User: The target is the bacterial FAD assembly factor SdhE: MSRFHNSYYKVLDLTDLKKKTLWQCRRGLWELDAILTPFVENHFQNLDINQQNLLIKLLSYEDIDIFDILVTKKQVDLDNEMTKLVNLILSKHLETTKESI
The starting antibody Fv is: VH: EVQLLESGGGLVQPGGSLRLSCAASGFTVSDYFMSWVRQAPGKGLELVSDISKNPRSPATYYSDSVKDRFTISRDDSKNTLYLQMNSLRAEDTAVYYCTVNIDGYLAYWGQGTLVTVSS VL: DIQLTQSPSSLSASVGDRVTITCRASQSVDLVGFQSLHWYQQKPGKAPKLLIYRISTLESGVPSRFSGSGSGTDFTLTISSLQPEDFATYYCQHSYLSIFTFGGGTKVEIK

Co-folded model of the target and the binder:
Amino acid sequence: MSRFHNSYYKVLDLTDLKKKTLWQCRRGLWELDAILTPFVENHFQNLDINQQNLLIKLLSYEDIDIFDILVTKKQVDLDNEMTKLVNLILSKHLETTKESI
Amino acid sequence: EVQLLESGGGLVQPGGSLRLSCAASGFTVSDYFMSWVRQAPGKGLELVSDISKNPRSPATYYSDSVKDRFTISRDDSKNTLYLQMNSLRAEDTAVYYCTVNIDGYLAYWGQGTLVTVSS
Amino acid sequence: DIQLTQSPSSLSASVGDRVTITCRASQSVDLVGFQSLHWYQQKPGKAPKLLIYRISTLESGVPSRFSGSGSGTDFTLTISSLQPEDFATYYCQHSYLSIFTFGGGTKVEIK
């Protein structure tokens, strides 16, 4: 594997990663899109690398599972770090809904 | 300016088929959740079908009354939403509206197209 | 499935009257702050139009005499001073998991 490939990831990964993550926020349920898209647009750059990786893991779940985590809160088994990320996502969502006037 | 222009309604016998079209301008249909809502004469509003934004595999929803008979789709090259209606029944008689679903509310509505299913 | 029950089903009122229309949900409609209860106005022969979204936010161009309020399961649409152009049917609506539920409508007649 060439050094060139690793260099590409280093220089472009954050910008490309945000764009890829935004695409993954386009969901089949409107509630998920309404929560996730603004969060990534406005806050992805402020997450540390562990939080970014957890977000990408969350987005790999099926829509109904993400819905049960974020909306109905019927989640079965979230580790502590995923719970912290979920709470951050929801806190930013609630700030946005209160700004609508 | 956002516009939604429905067409394809008409008189059809039970068991027949129609395809409704909704030509959109002022926005890109694949970037929004889109819905079909119908209203039977003298009655209230009823969701028929919904289609998500264009991810890799857009999700679709159908009310129980139309499931397996109706198909929602869109053609991105024509910026047009469709509703294919098969095996039509008298209770499908209604004005059919094309709508834009924004965060669970229906922000924009077309003028509607009448479908009459009668022997 | 959430059911929405509007009352009254119809009413007659004079120009200048305060009119209140209610929408009751069979269970709470507020999930994670979405405030997913919306109101539409439909005049005879016309398509519905969005009037109020997220319980209380007026759509652009809607006169300030219209207001929405409520929480939990009980919601109201108020017209503070009824005008002749407010003759219409009003619908509430909720959305959850691609299930859109509409109230049965309230027809407002002006005398």
Where do they meet?

Expert: At the target's Arg26–Leu29 loop and nearby helices, which present Trp30, Glu31, Asp33, Phe67, Val71 and His93. Every structure and outcome here is a computed prediction, untested by experiment. I label antibody residues heavy or light, numbered sequentially along each chain; unlabelled residues are the target's. The template is the best design so far.

User: Is the light V32I variant going to bind the target worse?

Expert: No, about equally in the prediction, so the template stays. In CDR-L1, isoleucine keeps valine's contact with Val71 and backbone hydrogen bond to His93. Its extra packing against Ile35 and His93 brings no clear gain.

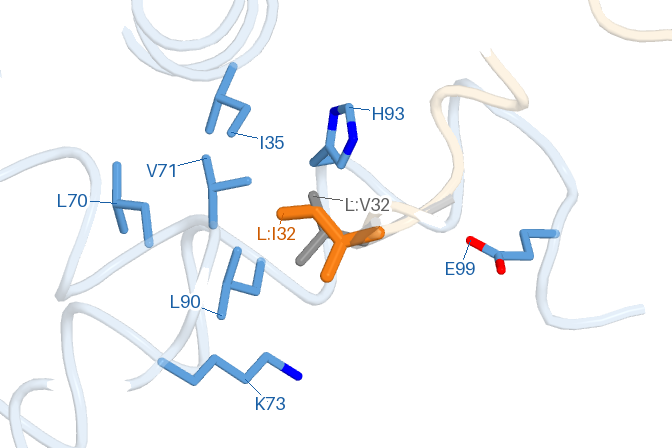
Light V32I near Ile35, Val71 and His93, with the old side chain gray, the new one orange and target residues blue. Dashes in these pictures mark polar contacts in a single prediction; a bond that most other predictions lack is treated as absent in the text.

User: Would you keep the light F34N variant or drop it?

Expert: Drop it; predicted binding suffers badly. This CDR-L1 phenylalanine lies against Trp30, Glu31, Ala34, Ile35 and His93. With asparagine, no reliable binding arrangement emerges, probably because a small polar amide cannot replace the ring's broad nonpolar surface.

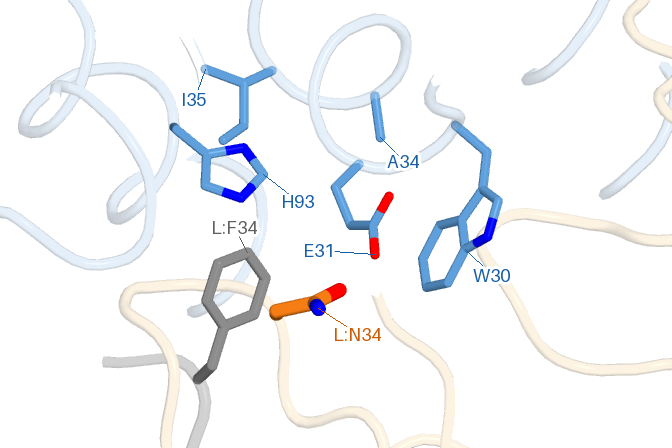
Light F34N among Trp30, Glu31, Ala34, Ile35 and His93.

User: Give a verdict on heavy F33H: tighter, looser, or same binding?

Expert: The same, as modelled, so phenylalanine stays. It spans Gly28, Leu29, Trp30 and Asp33 from CDR-H1. Histidine packs only against Trp30 but hydrogen-bonds to Asp33, while light Ser95 loses its hold on Trp30. The new bond may offset the losses.

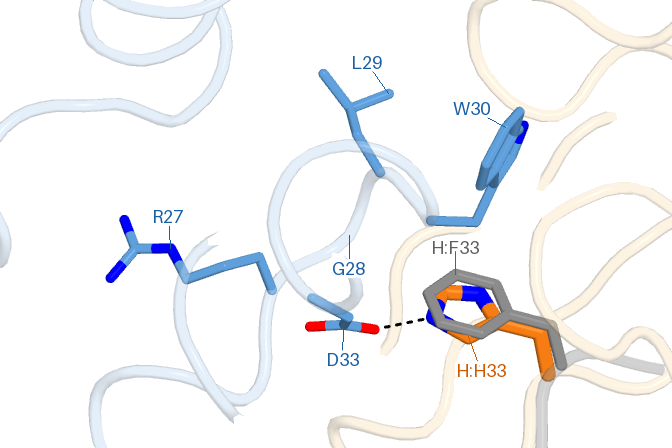
Heavy F33H beside Gly28, Leu29, Trp30 and Asp33.

User: Is binding diminished in the heavy G104Q/light G33E variant?

Expert: Yes, predicted binding is greatly diminished. Heavy Gly104 in CDR-H3 grazes Trp30, and light Gly33 in CDR-L1 grazes Leu94 and Thr97. The variant cannot be placed with confidence. Either loop may need glycine's small size or flexibility, but the two effects cannot be separated.

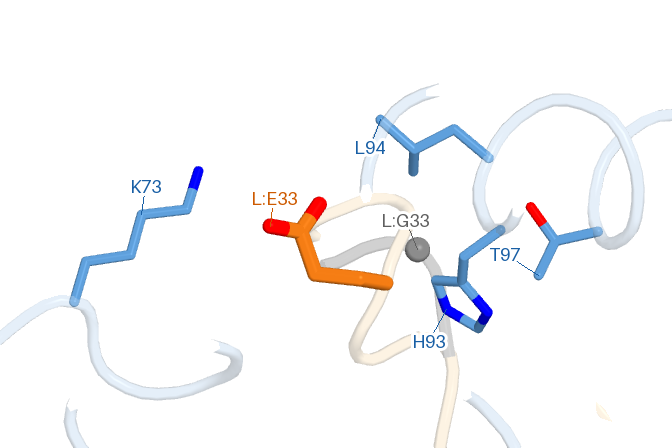
Light G33E, overlaid on the template's pose, near Lys73, Leu94 and Thr97.

User: Will light L97P bind worse?

Expert: Yes, it is predicted to. The CDR-L3 leucine touches Leu29 and Phe67, and its backbone hydrogen-bonds to Glu31. Proline, which has no backbone NH to donate, retains only Phe67. Light Ser98 picks up a backbone bond to Glu31, but light Ser95 loses its bond to Trp30 and light Tyr96 leaves Phe67, suggesting a shifted loop.

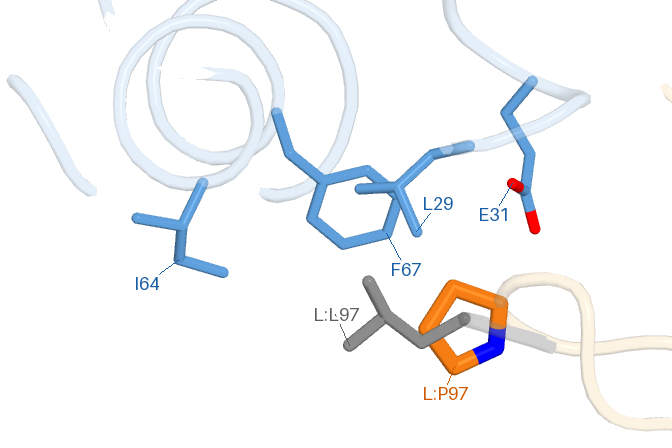
Light L97P near Leu29, Glu31 and Phe67.

User: Keep or drop heavy K53R?

Expert: Keep it; computed binding improves, and this becomes the template. In CDR-H2, arginine preserves lysine's packing and salt bridge with Asp33, adds a hydrogen bond to Thr37 and rests against Arg26. Its longer reach and additional hydrogen-bond donors seem to outweigh having two positive charges close together.

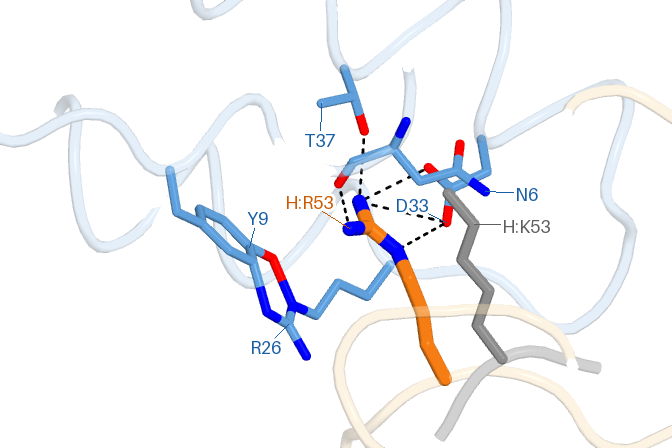
Heavy K53R with Arg26, Asp33 and Thr37.

User: Is heavy R53P tighter, looser, or the same?

Expert: Looser, by prediction. Proline still touches Arg26 but has no way to make arginine's bonds to Asp33 and Thr37, the likely cost. The salt bridge from heavy Asp31 to Arg26 also disappears.

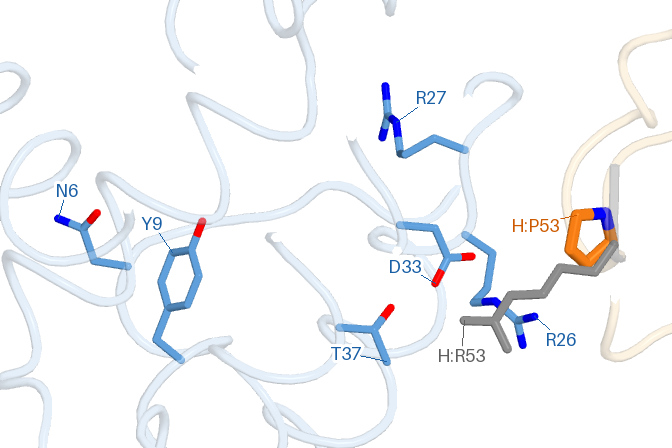
Heavy R53P with Arg26, Asp33 and Thr37.

User: Does heavy Y32R diminish binding?

Expert: No, modelled binding is about unchanged, and the template stands. Neither side chain makes lasting contact with the target from this CDR-H1 position.

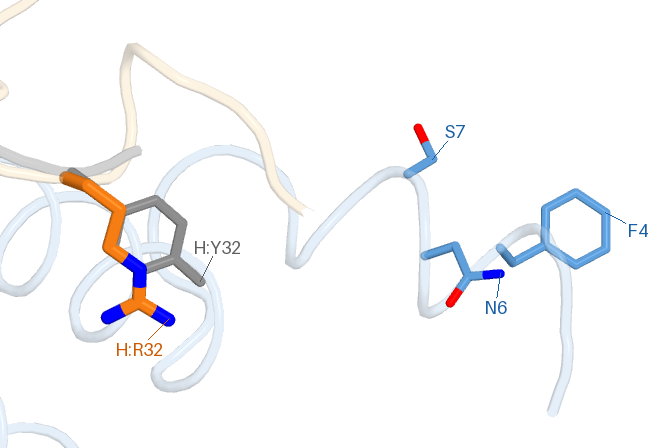
Heavy Y32R with Phe4, Asn6 and Ser7.

User: Is heavy R53Y going to bind worse?

Expert: Yes, worse in the prediction. Tyrosine touches Arg26 and Asp33 and hydrogen-bonds to both, the former through backbone, while heavy Arg56 gains contact with Trp23. However, the salt bridge and Thr37 bond go, and heavy Phe33 parts from Asp33. A neutral hydrogen bond seems a poor substitute for the charge pair here.

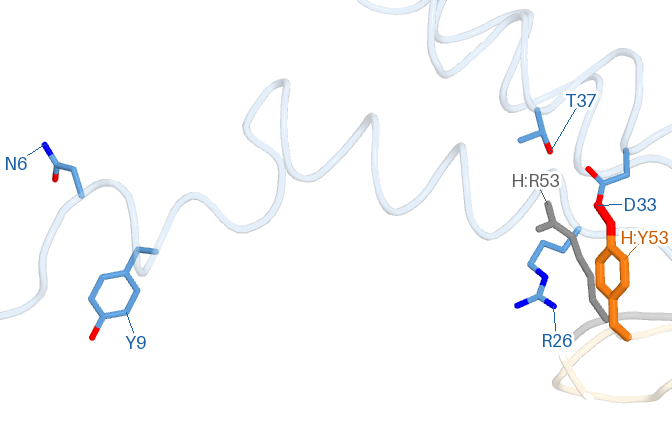
Heavy R53Y with Arg26, Asp33 and Thr37.

User: Would you keep light F34Y?

Expert: Drop it; expected binding falls sharply. Just one added hydroxyl on the ring that sits among Trp30, Ile35 and His93 leaves no trustworthy model of the complex. Together with the asparagine result, this suggests a snug site that tolerates polar groups poorly.

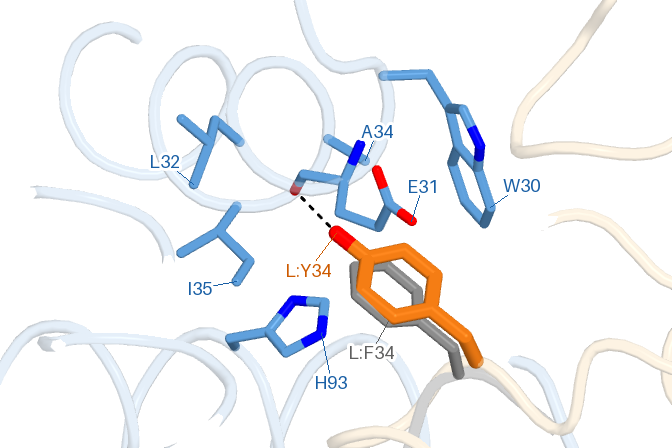
Light F34Y among Trp30, Glu31, Ala34, Ile35 and His93.

User: What is the verdict on heavy N54M?

Expert: The same predicted binding, so it is not carried forward. The CDR-H2 asparagine only brushes Arg26, whereas methionine lies along Arg26 and Arg27. More contact need not mean a better design.

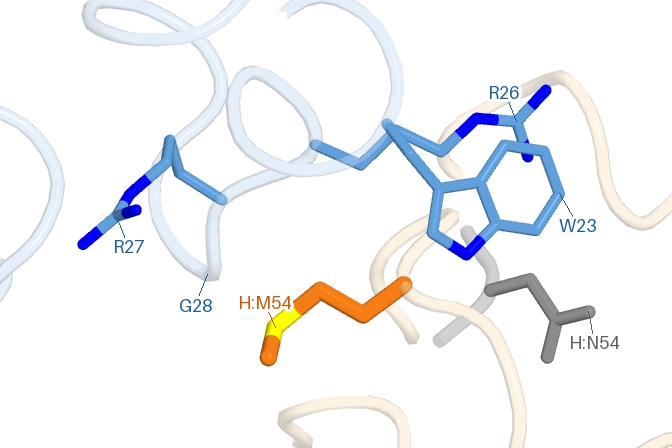
Heavy N54M beside Arg26 and Arg27.

User: Is binding diminished with light Y96S?

Expert: No, it is computed to hold level, and the template keeps tyrosine. This CDR-L3 position trades ring packing against Phe67 for a serine hydrogen bond to Glu31, apparently an even exchange.

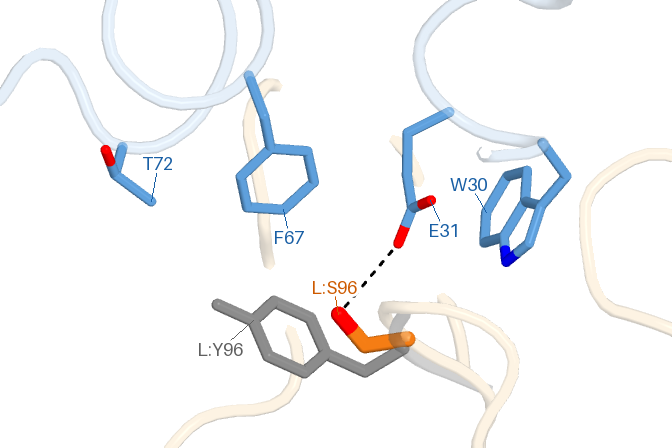
Light Y96S near Glu31 and Phe67.

User: Will heavy V100I/light G33E bind worse?

Expert: Yes, as modelled. Heavy position 100 in CDR-H3 makes no stable target contact before or after. Light Glu33 replaces glycine's faint contacts with Leu94 packing and a salt bridge to Lys73, so the contacts don't explain the decline. Both variants containing light G33E lose ground, but neither tests it alone.

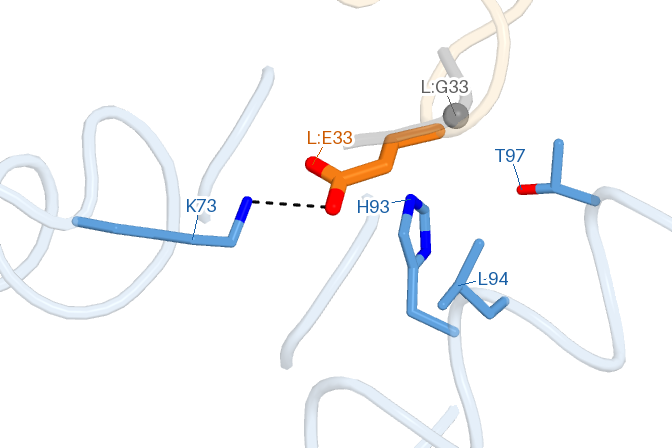
Light G33E near Lys73, Leu94 and Thr97.

User: Would you keep or drop heavy D103Y?

Expert: Keep it; predicted binding improves, making this the template. The CDR-H3 aspartate packs only against Trp30. Tyrosine covers Trp30, Asp33 and Ala34 and hydrogen-bonds to Asp33. Heavy Pro55 gains packing with Arg26, while heavy Arg53 loses its packing with Asp33. A neutral ring bearing a donor plausibly suits this aromatic and acidic patch better than another acid.

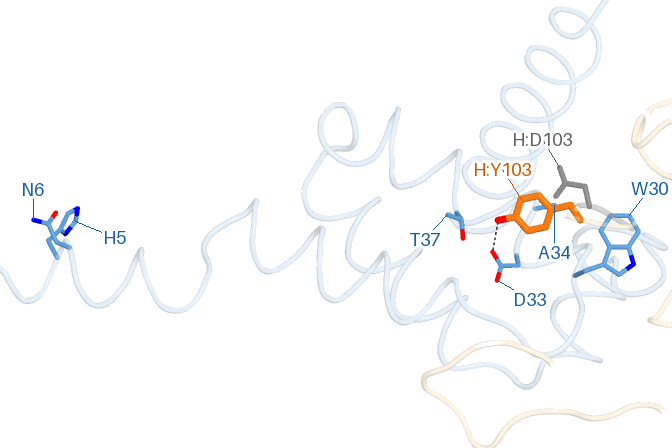
Heavy D103Y with Trp30, Asp33 and Ala34.

User: Tighter, looser, or the same for light T57I/S95I?

Expert: Looser, the prediction says. Light Ile57 in CDR-L2 skims Ser100, where threonine makes no steady contact. Light Ile95 in CDR-L3 presses on Trp30, which serine only grazes in this template. Heavy Ser30 and heavy Arg53 gain backbone bonds to Arg26, and the latter regains Asp33 packing. But heavy Tyr103 loses Asp33 and heavy Pro55 loses Arg26. That rearrangement may be the cost, though neither change can be singled out.

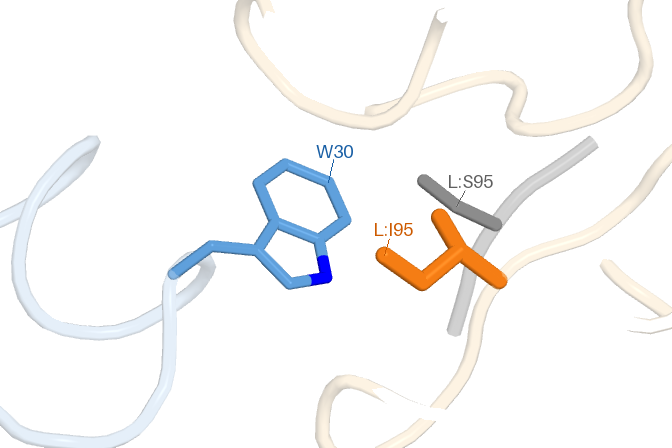
Light S95I beside Trp30.

User: Is binding diminished in heavy S52W?

Expert: Yes, severely, by prediction. The small CDR-H2 serine sits directly against Gly28, and with tryptophan no dependable pose is found. There is probably no room for an indole so close to the target's backbone.

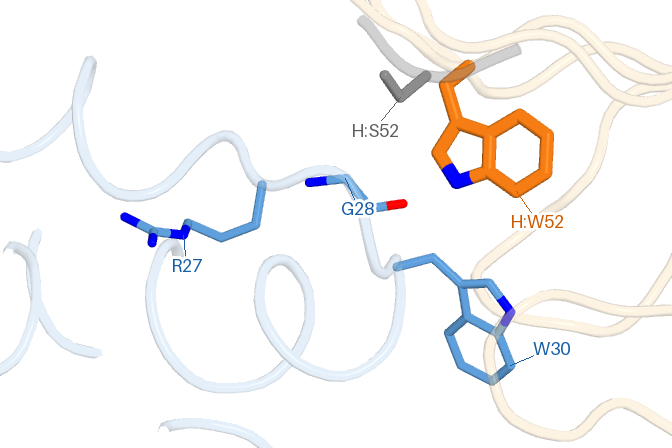
Heavy S52W near Arg27, Gly28 and Trp30.

User: Is heavy N54E/light Q35K going to bind worse?

Expert: No, it is expected to bind better, and both changes enter the template. Where asparagine brushes Trp23 and Arg26, heavy Glu54 lies against Arg27 and hydrogen-bonds to the Gly28 backbone, despite the like charge of nearby Asp63. Heavy Ser30 and heavy Arg53 gain backbone bonds to Arg26. Light position 35 in CDR-L1 hardly reaches Thr97 either way. The contacts point toward the glutamate, but no variant isolates it.

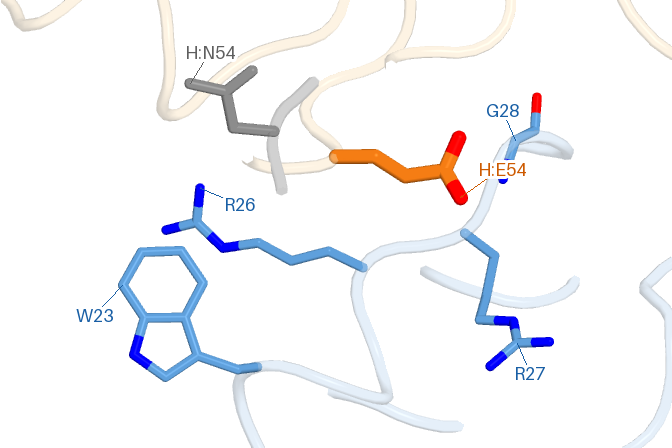
Heavy N54E with Trp23, Arg26, Arg27 and Gly28.

User: Which design is best overall?

Expert: The one combining heavy K53R/N54E/D103Y with light Q35K. It is predicted to bind far better than the start, with a confidently modelled interface.
Its sequence is: VH: EVQLLESGGGLVQPGGSLRLSCAASGFTVSDYFMSWVRQAPGKGLELVSDISREPRSPATYYSDSVKDRFTISRDDSKNTLYLQMNSLRAEDTAVYYCTVNIYGYLAYWGQGTLVTVSS VL: DIQLTQSPSSLSASVGDRVTITCRASQSVDLVGFKSLHWYQQKPGKAPKLLIYRISTLESGVPSRFSGSGSGTDFTLTISSLQPEDFATYYCQHSYLSIFTFGGGTKVEIK

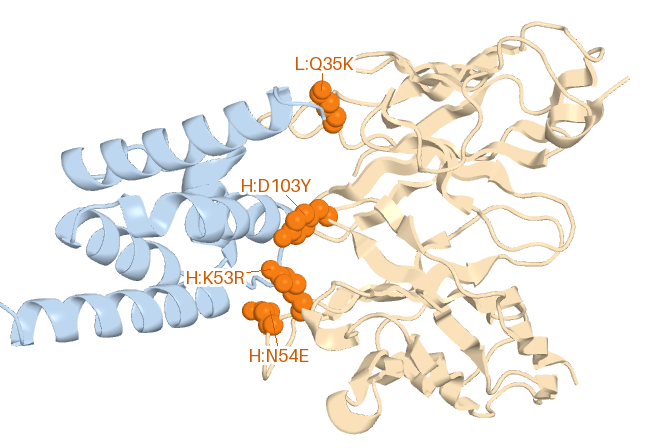
The final complex, with the target pale blue, the binder pale orange and side chains that differ from the start as orange spheres.

User: What does this target want from a binder?

Expert: The predictions favor aromatic rings around Trp30: phenylalanine at light 34, tyrosine at heavy 103, and phenylalanine or histidine at heavy 33. They favor arginine at heavy 53 to reach Asp33 and Thr37, and leucine at light 97, with its backbone free to bond to Glu31. Along the Arg26–Gly28 loop, the preferred design has aspartate at heavy 31, a small residue at heavy 52 and glutamate at heavy 54, the last supported only alongside light Lys35.

They argue against polar replacements at light 34, bulk at heavy 52, losing the positive charge at heavy 53, and proline at light 97. Light G33E and light S95I are suspect, though seen only in pairs. Heavy 32, light 32 and light 96 tolerate the changes tried, without predicted gain.